Mutating a minibinder against a RelE/ParE family toxin

The surface this binder covers is mostly helical, with acidic side chains set among tyrosines and leucines, and a short stretch of strand alongside. It belongs to a bacterial RelE/ParE family toxin from a type II toxin-antitoxin system. All structures and binding outcomes here are computed predictions, not measurements.

Target sequence: MQIKILSSAESDLEEGYGFYAANSLELADYFLDSLYSDIGSLAIYGGIHPIIFGYYRLVSKRFPFAVYYRMSQNIVLVMAVLDCRRNPSWIHKRLMQS

Starting binder, 85 residues: MSEELRKFVEFTEKYFESLSDEELEARYAGFLAVAKAFGIFAPGMSPEEYLEKILKLYPDSPVRPRQAYALLLAEREIEKRKAEQ

At the outset, binder helix 1 lies against target Leu25, Asp29 and Tyr30. Helix 2 reaches from target Asp33 and Tyr36 to the strand at Ile3 and Ile5, while helix 4 covers target Glu10, Glu14, Tyr17, Leu32 and Tyr36. Each candidate mutates the working design, meaning the best binder so far.

1. Isoleucines go in place of Gly30 and Ala33 in helix 2. Both old residues graze target Gly40, and Ala33 also brushes target Ile3 and Ala43. Under these mutations, predicted affinity drops sharply. No reliable complex emerges to show why, or which mutation is responsible, and the starting binder stays.

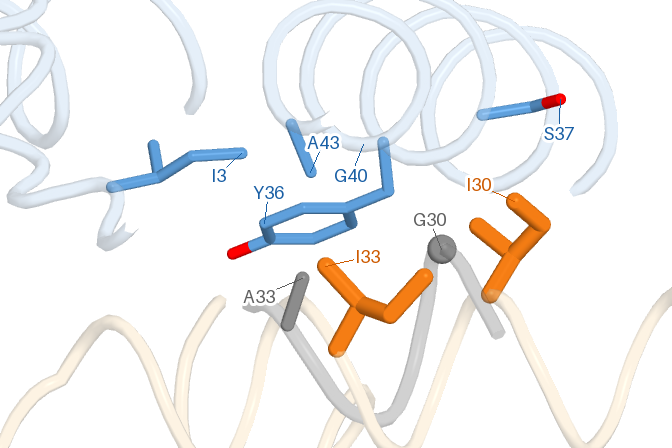
Isoleucines in place of Gly30 and Ala33 near target Ile3, Gly40 and Ala43, with old side chains gray, new ones orange and target residues blue. Dashes in these pictures mark polar contacts in a single prediction; the text follows the consensus of the predictions, so the two can differ.

2. Arginine goes in place of Phe11, which rests on target Glu26, Asp29 and Tyr30, and alanine in place of Arg66, which hydrogen-bonds to target Tyr17, touches Leu32 and pairs with Asp29. Modelled engagement is greatly reduced, with no dependable pose. Losing Arg66's polar contacts is a plausible cause, though neither mutation is tested alone.

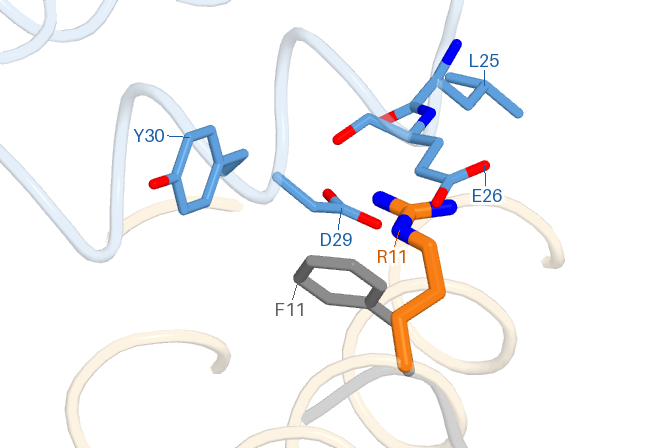
Arginine in place of Phe11, overlaid on the earlier pose beside target Glu26, Asp29 and Tyr30.

3. Tyrosine goes in place of Phe31, a helix 2 residue lying against target Tyr36. Predicted affinity stands above that of the working design, so the mutation is kept. The ring still meets target Tyr36 and now also touches and hydrogen-bonds to Asp33. The added hydroxyl probably supplies a partner for that carboxylate.

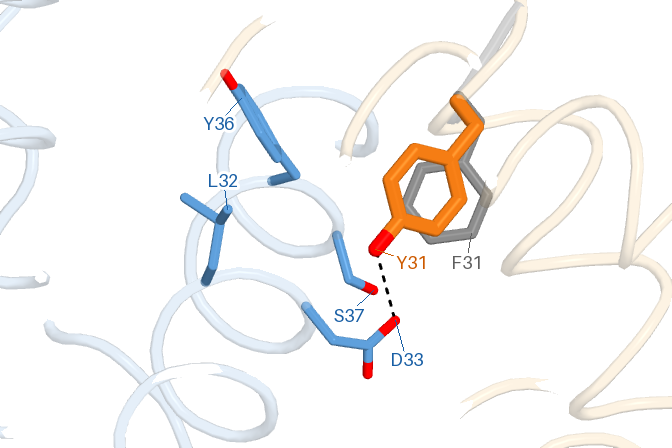
Tyrosine in place of Phe31, with target Asp33 and Tyr36.

4. Leucine goes in place of Phe11, which contacts target Glu26, Asp29 and Tyr30, and alanine in place of Val34, which contacts target Tyr36 and Ile39. This candidate likely ranks below the working design. Leu11 finds no lasting partner and Ala34 keeps only target Tyr36. Helix 2 gains contacts elsewhere, but these apparently cannot repay the lost hydrophobic packing.

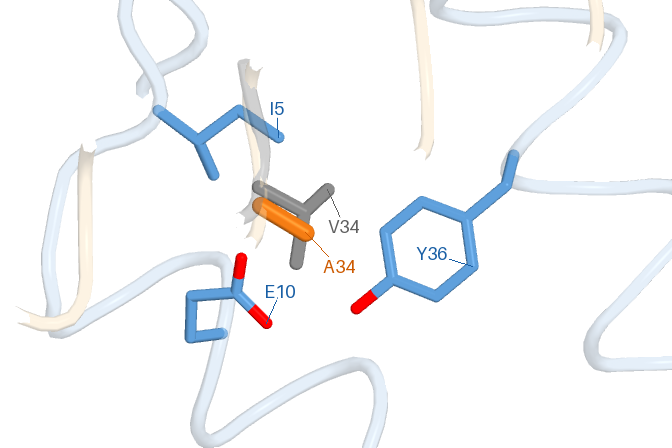
Alanine in place of Val34 near target Ile5 and Tyr36, with the old binder overlaid on the new pose.

5. Alanine goes in place of Gln67, which sits against target Tyr36 from helix 4. The expected effect on affinity is beneficial, and the mutation carries forward. Ala67 still touches that ring, binder Ala37 gains contact with target Lys4 and a backbone-to-backbone hydrogen bond with Ile5, and binder Phe38 reaches target Glu10. The smaller side chain may let the binder settle against the strand.

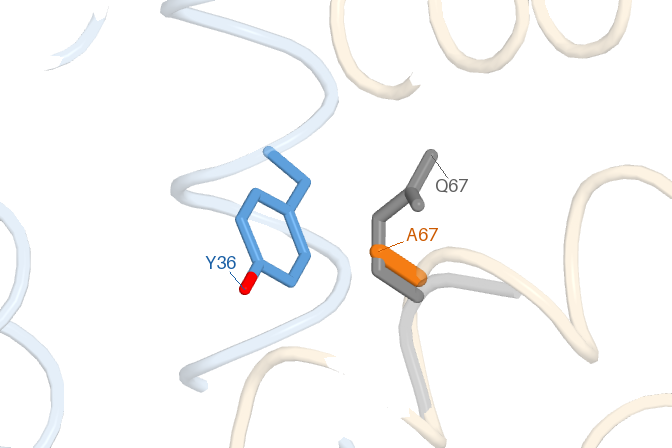
Alanine in place of Gln67, beside target Tyr36.

6. Asparagine goes in place of Thr12, which has no steady target contact, and phenylalanine in place of Tyr31, which hydrogen-bonds to target Asp33 and touches Tyr36. Under this pair, computed affinity falls steeply. Phe31 touches both target residues but cannot make the hydrogen bond, and Asn12 engages nothing. That fits a useful hydroxyl at 31, although Asn12 could also unsettle helix 1.

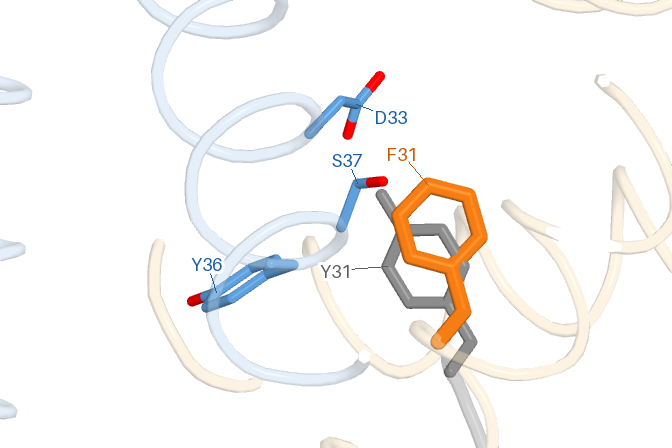
Phenylalanine in place of Tyr31, with target Asp33, Tyr36 and Ser37.

7. Lysine goes in place of Thr12, the helix 1 residue without a regular target partner. Predicted engagement is much reduced relative to the working design. Lys12 forms a salt bridge with target Asp33, while binder Ala37 loses target Lys4 and binder Val63 loses target Leu32. The contacts hardly explain so large a drop, but both candidates that replace Thr12 fare badly, so it may support the binder's own structure.

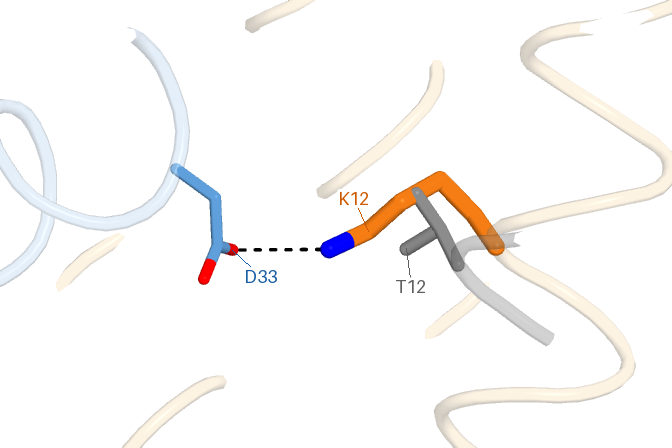
Lysine in place of Thr12, with target Asp33.

8. Proline goes in place of Arg64, which forms a salt bridge with target Glu10, and threonine in place of Ala67, next to target Tyr36. Modelled affinity stands far below that of the working design, and the binder has no trustworthy placement. Proline removes the charge and may distort helix 4, while branched threonine could crowd the target's tyrosine.

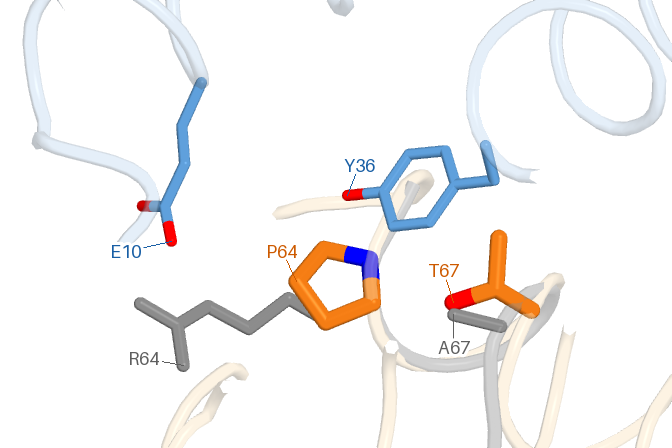
Proline in place of Arg64 and threonine in place of Ala67, with target Glu10 and Tyr36.

9. Glutamate goes in place of Phe11, now touching only target Tyr30, and isoleucine in place of Gly30, which skims target Gly40. The candidate likely ranks above the working design, and both mutations stay. Ile30 rests on target Ser37, which also gains a hydrogen bond from binder Arg27. This may outweigh Glu11's proximity to the like-charged target Asp29, though the mutations' separate effects are unknown.

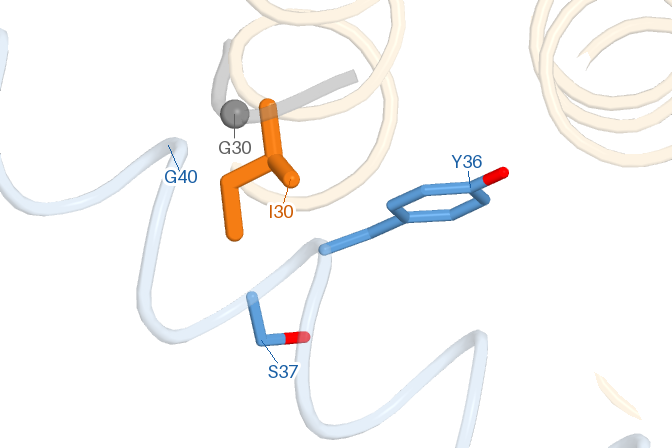
Isoleucine in place of Gly30, with target Tyr36, Ser37 and Gly40.

10. Isoleucine goes in place of Ala33, which just reaches target Ile3, and lysine in place of Pro62, which leans on target Tyr17. The predicted effect on affinity is favorable, and both are adopted. Ile33 packs against target Ile3, Lys62 keeps the tyrosine contact, and the backbones of binder Lys62 and Val63 hydrogen-bond to target Glu14. Removing proline frees a backbone NH, so either that or the added packing could help. Both isoleucines from candidate 1 are now present, suggesting that their effect depends on the surrounding sequence.

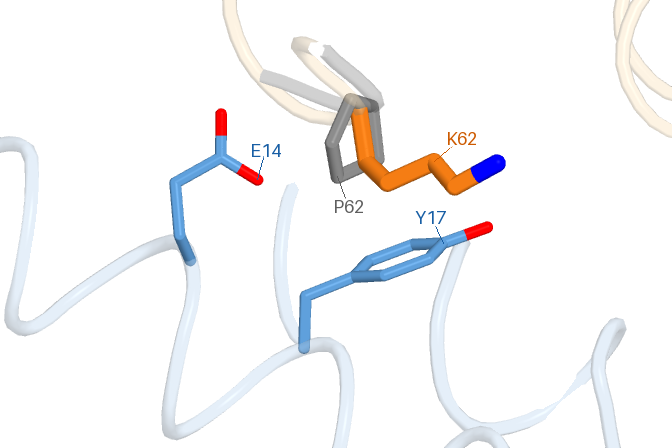
Lysine in place of Pro62, with target Glu14 and Tyr17.

11. Leucine goes in place of Phe16, a helix 1 residue with no persistent target contact. Under this mutation, predicted affinity holds about steady, and the working design keeps Phe16. Leucine does not engage the target either, which probably explains the indifference.

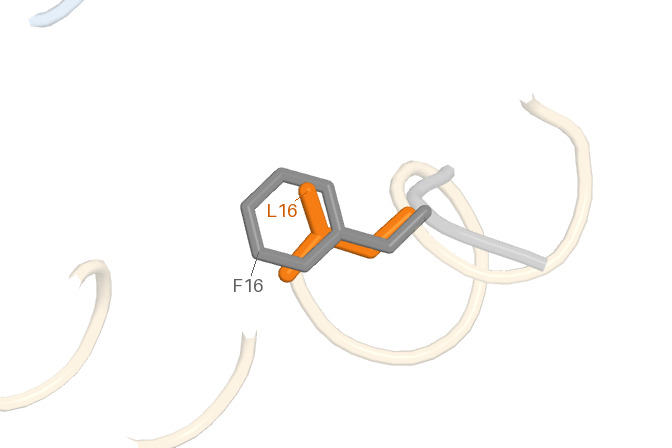
Leucine in place of Phe16, with no target residue near enough to draw.

12. Asparagine goes in place of Lys62, which contacts target Glu14 and Tyr17, and tyrosine in place of Arg64, the partner of target Glu10. Computed engagement is far weaker. The binder shifts, leaving Asn62 only glancing contacts, while Tyr64 lies against target Ile5 and Glu10 and hydrogen-bonds to the Ile5 backbone. These seem poor substitutes for the salt bridge and the lost hydrogen bond to target Glu14.

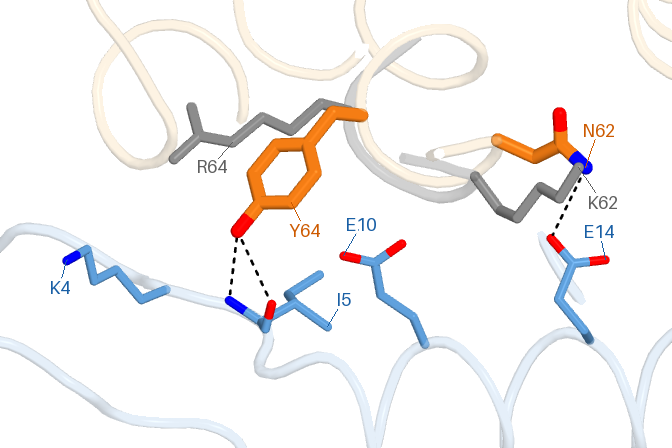
Asparagine in place of Lys62 and tyrosine in place of Arg64 near target Ile5, Glu10 and Glu14, with the old binder overlaid on the new pose.

13. Tyrosine goes in place of Ala37, which nestles against target Ile3, Lys4 and Ile5 and shares a backbone hydrogen bond with Ile5. Expected affinity stands far below that of the working design. No convincing pose results, presumably because the ring cannot fit where the backbones approach so closely.

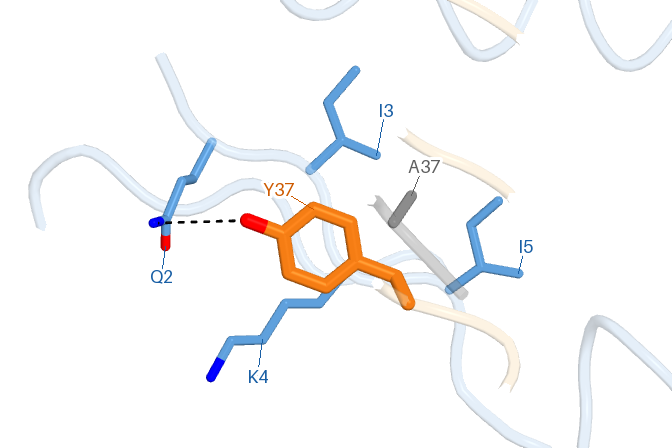
Tyrosine in place of Ala37, with target Ile3, Lys4 and Ile5.

14. Valine goes in place of Ala37, against the target strand, and serine in place of Arg64, opposite target Glu10. The binder likely ranks far below the working design, and its placement is uncertain. Crowding at the strand, loss of the salt bridge, or both could be responsible.

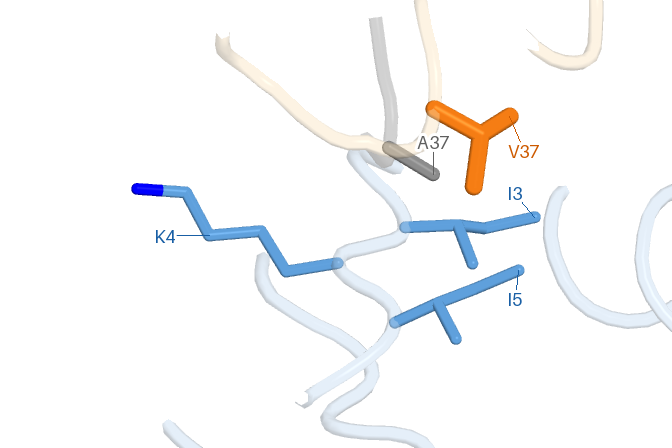
Valine in place of Ala37, with target Ile3, Lys4 and Ile5.

15. Phenylalanine goes in place of the strand-facing Ala37, and lysine in place of Ala67, which touches target Tyr36. The predicted effect on affinity is severely detrimental, with no well-defined complex. Both mutations add bulk where the fit appears close, so either could force the surfaces apart.

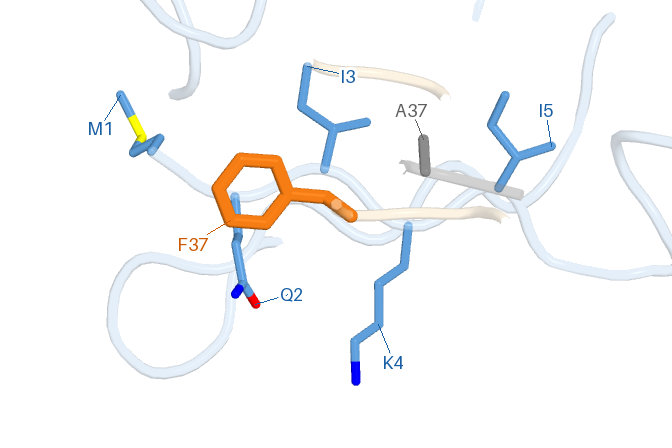
Phenylalanine in place of Ala37, overlaid on the earlier pose beside target Ile3, Lys4 and Ile5.

16. Alanine goes in place of Val34, which lies on target Tyr36, this time alone. Under this mutation, modelled affinity plunges and no reliable pose remains. Valine's extra methyl groups probably fill space beside the ring, which would also fit the milder loss in candidate 4.

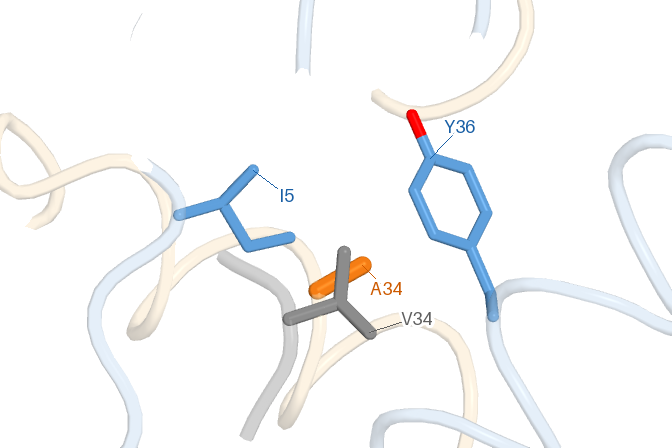
Alanine in place of Val34, with target Ile5 and Tyr36.

17. Lysine goes in place of Glu4, which touches target Leu25, and isoleucine in place of Lys62, which meets target Tyr17 and bonds through its backbone to Glu14. Predicted engagement is reduced relative to the working design. Both new residues keep the old contacts, so those offer no explanation.

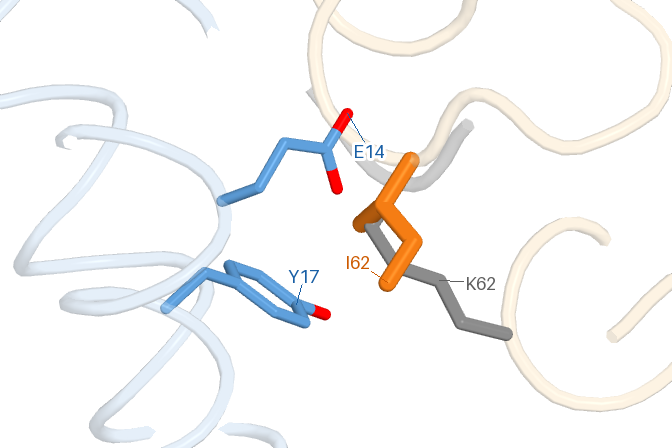
Isoleucine in place of Lys62, with target Glu14 and Tyr17.

18. Asparagine goes in place of Phe38, which spans target Ile5, Glu10 and Tyr36. Computed affinity stands far below that of the working design. The pose shifts and Asn38 merely brushes target Glu14. Binder Val63 loses its hydrogen bond to target Tyr36, and binder Arg64 its salt bridge, suggesting that the phenyl ring also helps hold helix 4 in position.

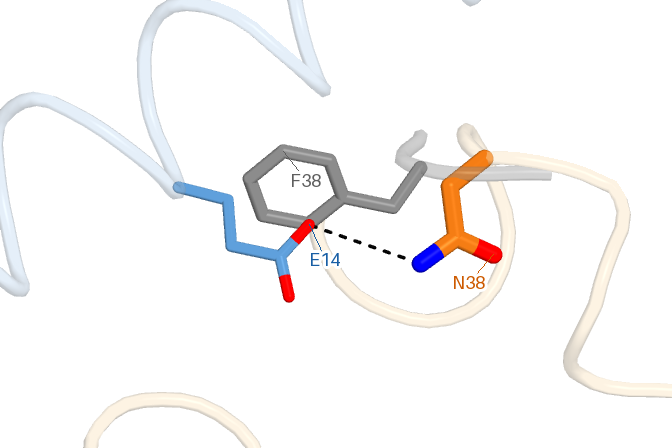
Asparagine in place of Phe38 near target Glu14, with the old binder overlaid on the new pose.

The best design is candidate 10, predicted to bind far better than the start and with a confidently modelled interface. Its mutations leave it with Glu11, Ile30, Tyr31, Ile33, Lys62 and Ala67.

Final sequence: MSEELRKFVEETEKYFESLSDEELEARYAIYLIVAKAFGIFAPGMSPEEYLEKILKLYPDSKVRPRAAYALLLAEREIEKRKAEQ

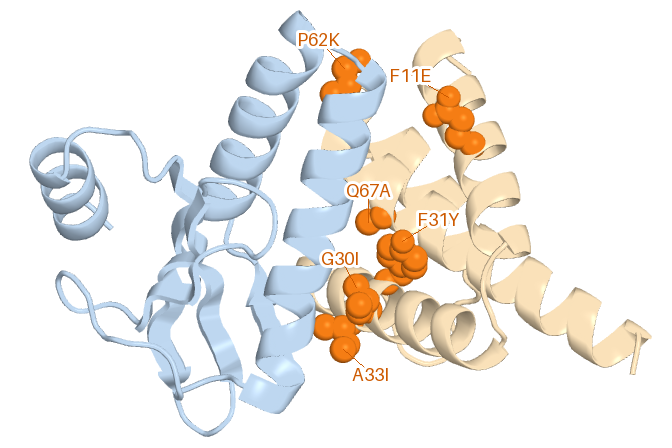
The final complex, with the target pale blue, the binder pale orange and side chains that differ from the start as orange spheres.

The predictions favor an interface carried by helices 2 and 4. Around target Tyr36, that means valine at binder position 34, an aromatic ring at 38 and a small alanine at 67. Alanine at 37 allows backbone pairing with the target strand, and isoleucines at 30 and 33 can add packing, though they succeed only alongside other mutations.

The target's acidic residues favor well-placed donors and positive charges: binder Tyr31 and Arg27 for target Asp33, binder Arg64 for target Glu10, binder Arg66 for target Asp29, and free backbone NH groups at binder positions 62 and 63 for target Glu14. The predictions argue against enlarging binder Ala37, trimming Val34, making Phe38 small and polar, or replacing Thr12, even to gain a salt bridge. Removing binder Arg64 or Arg66 also looks costly, although that evidence comes only from paired mutations.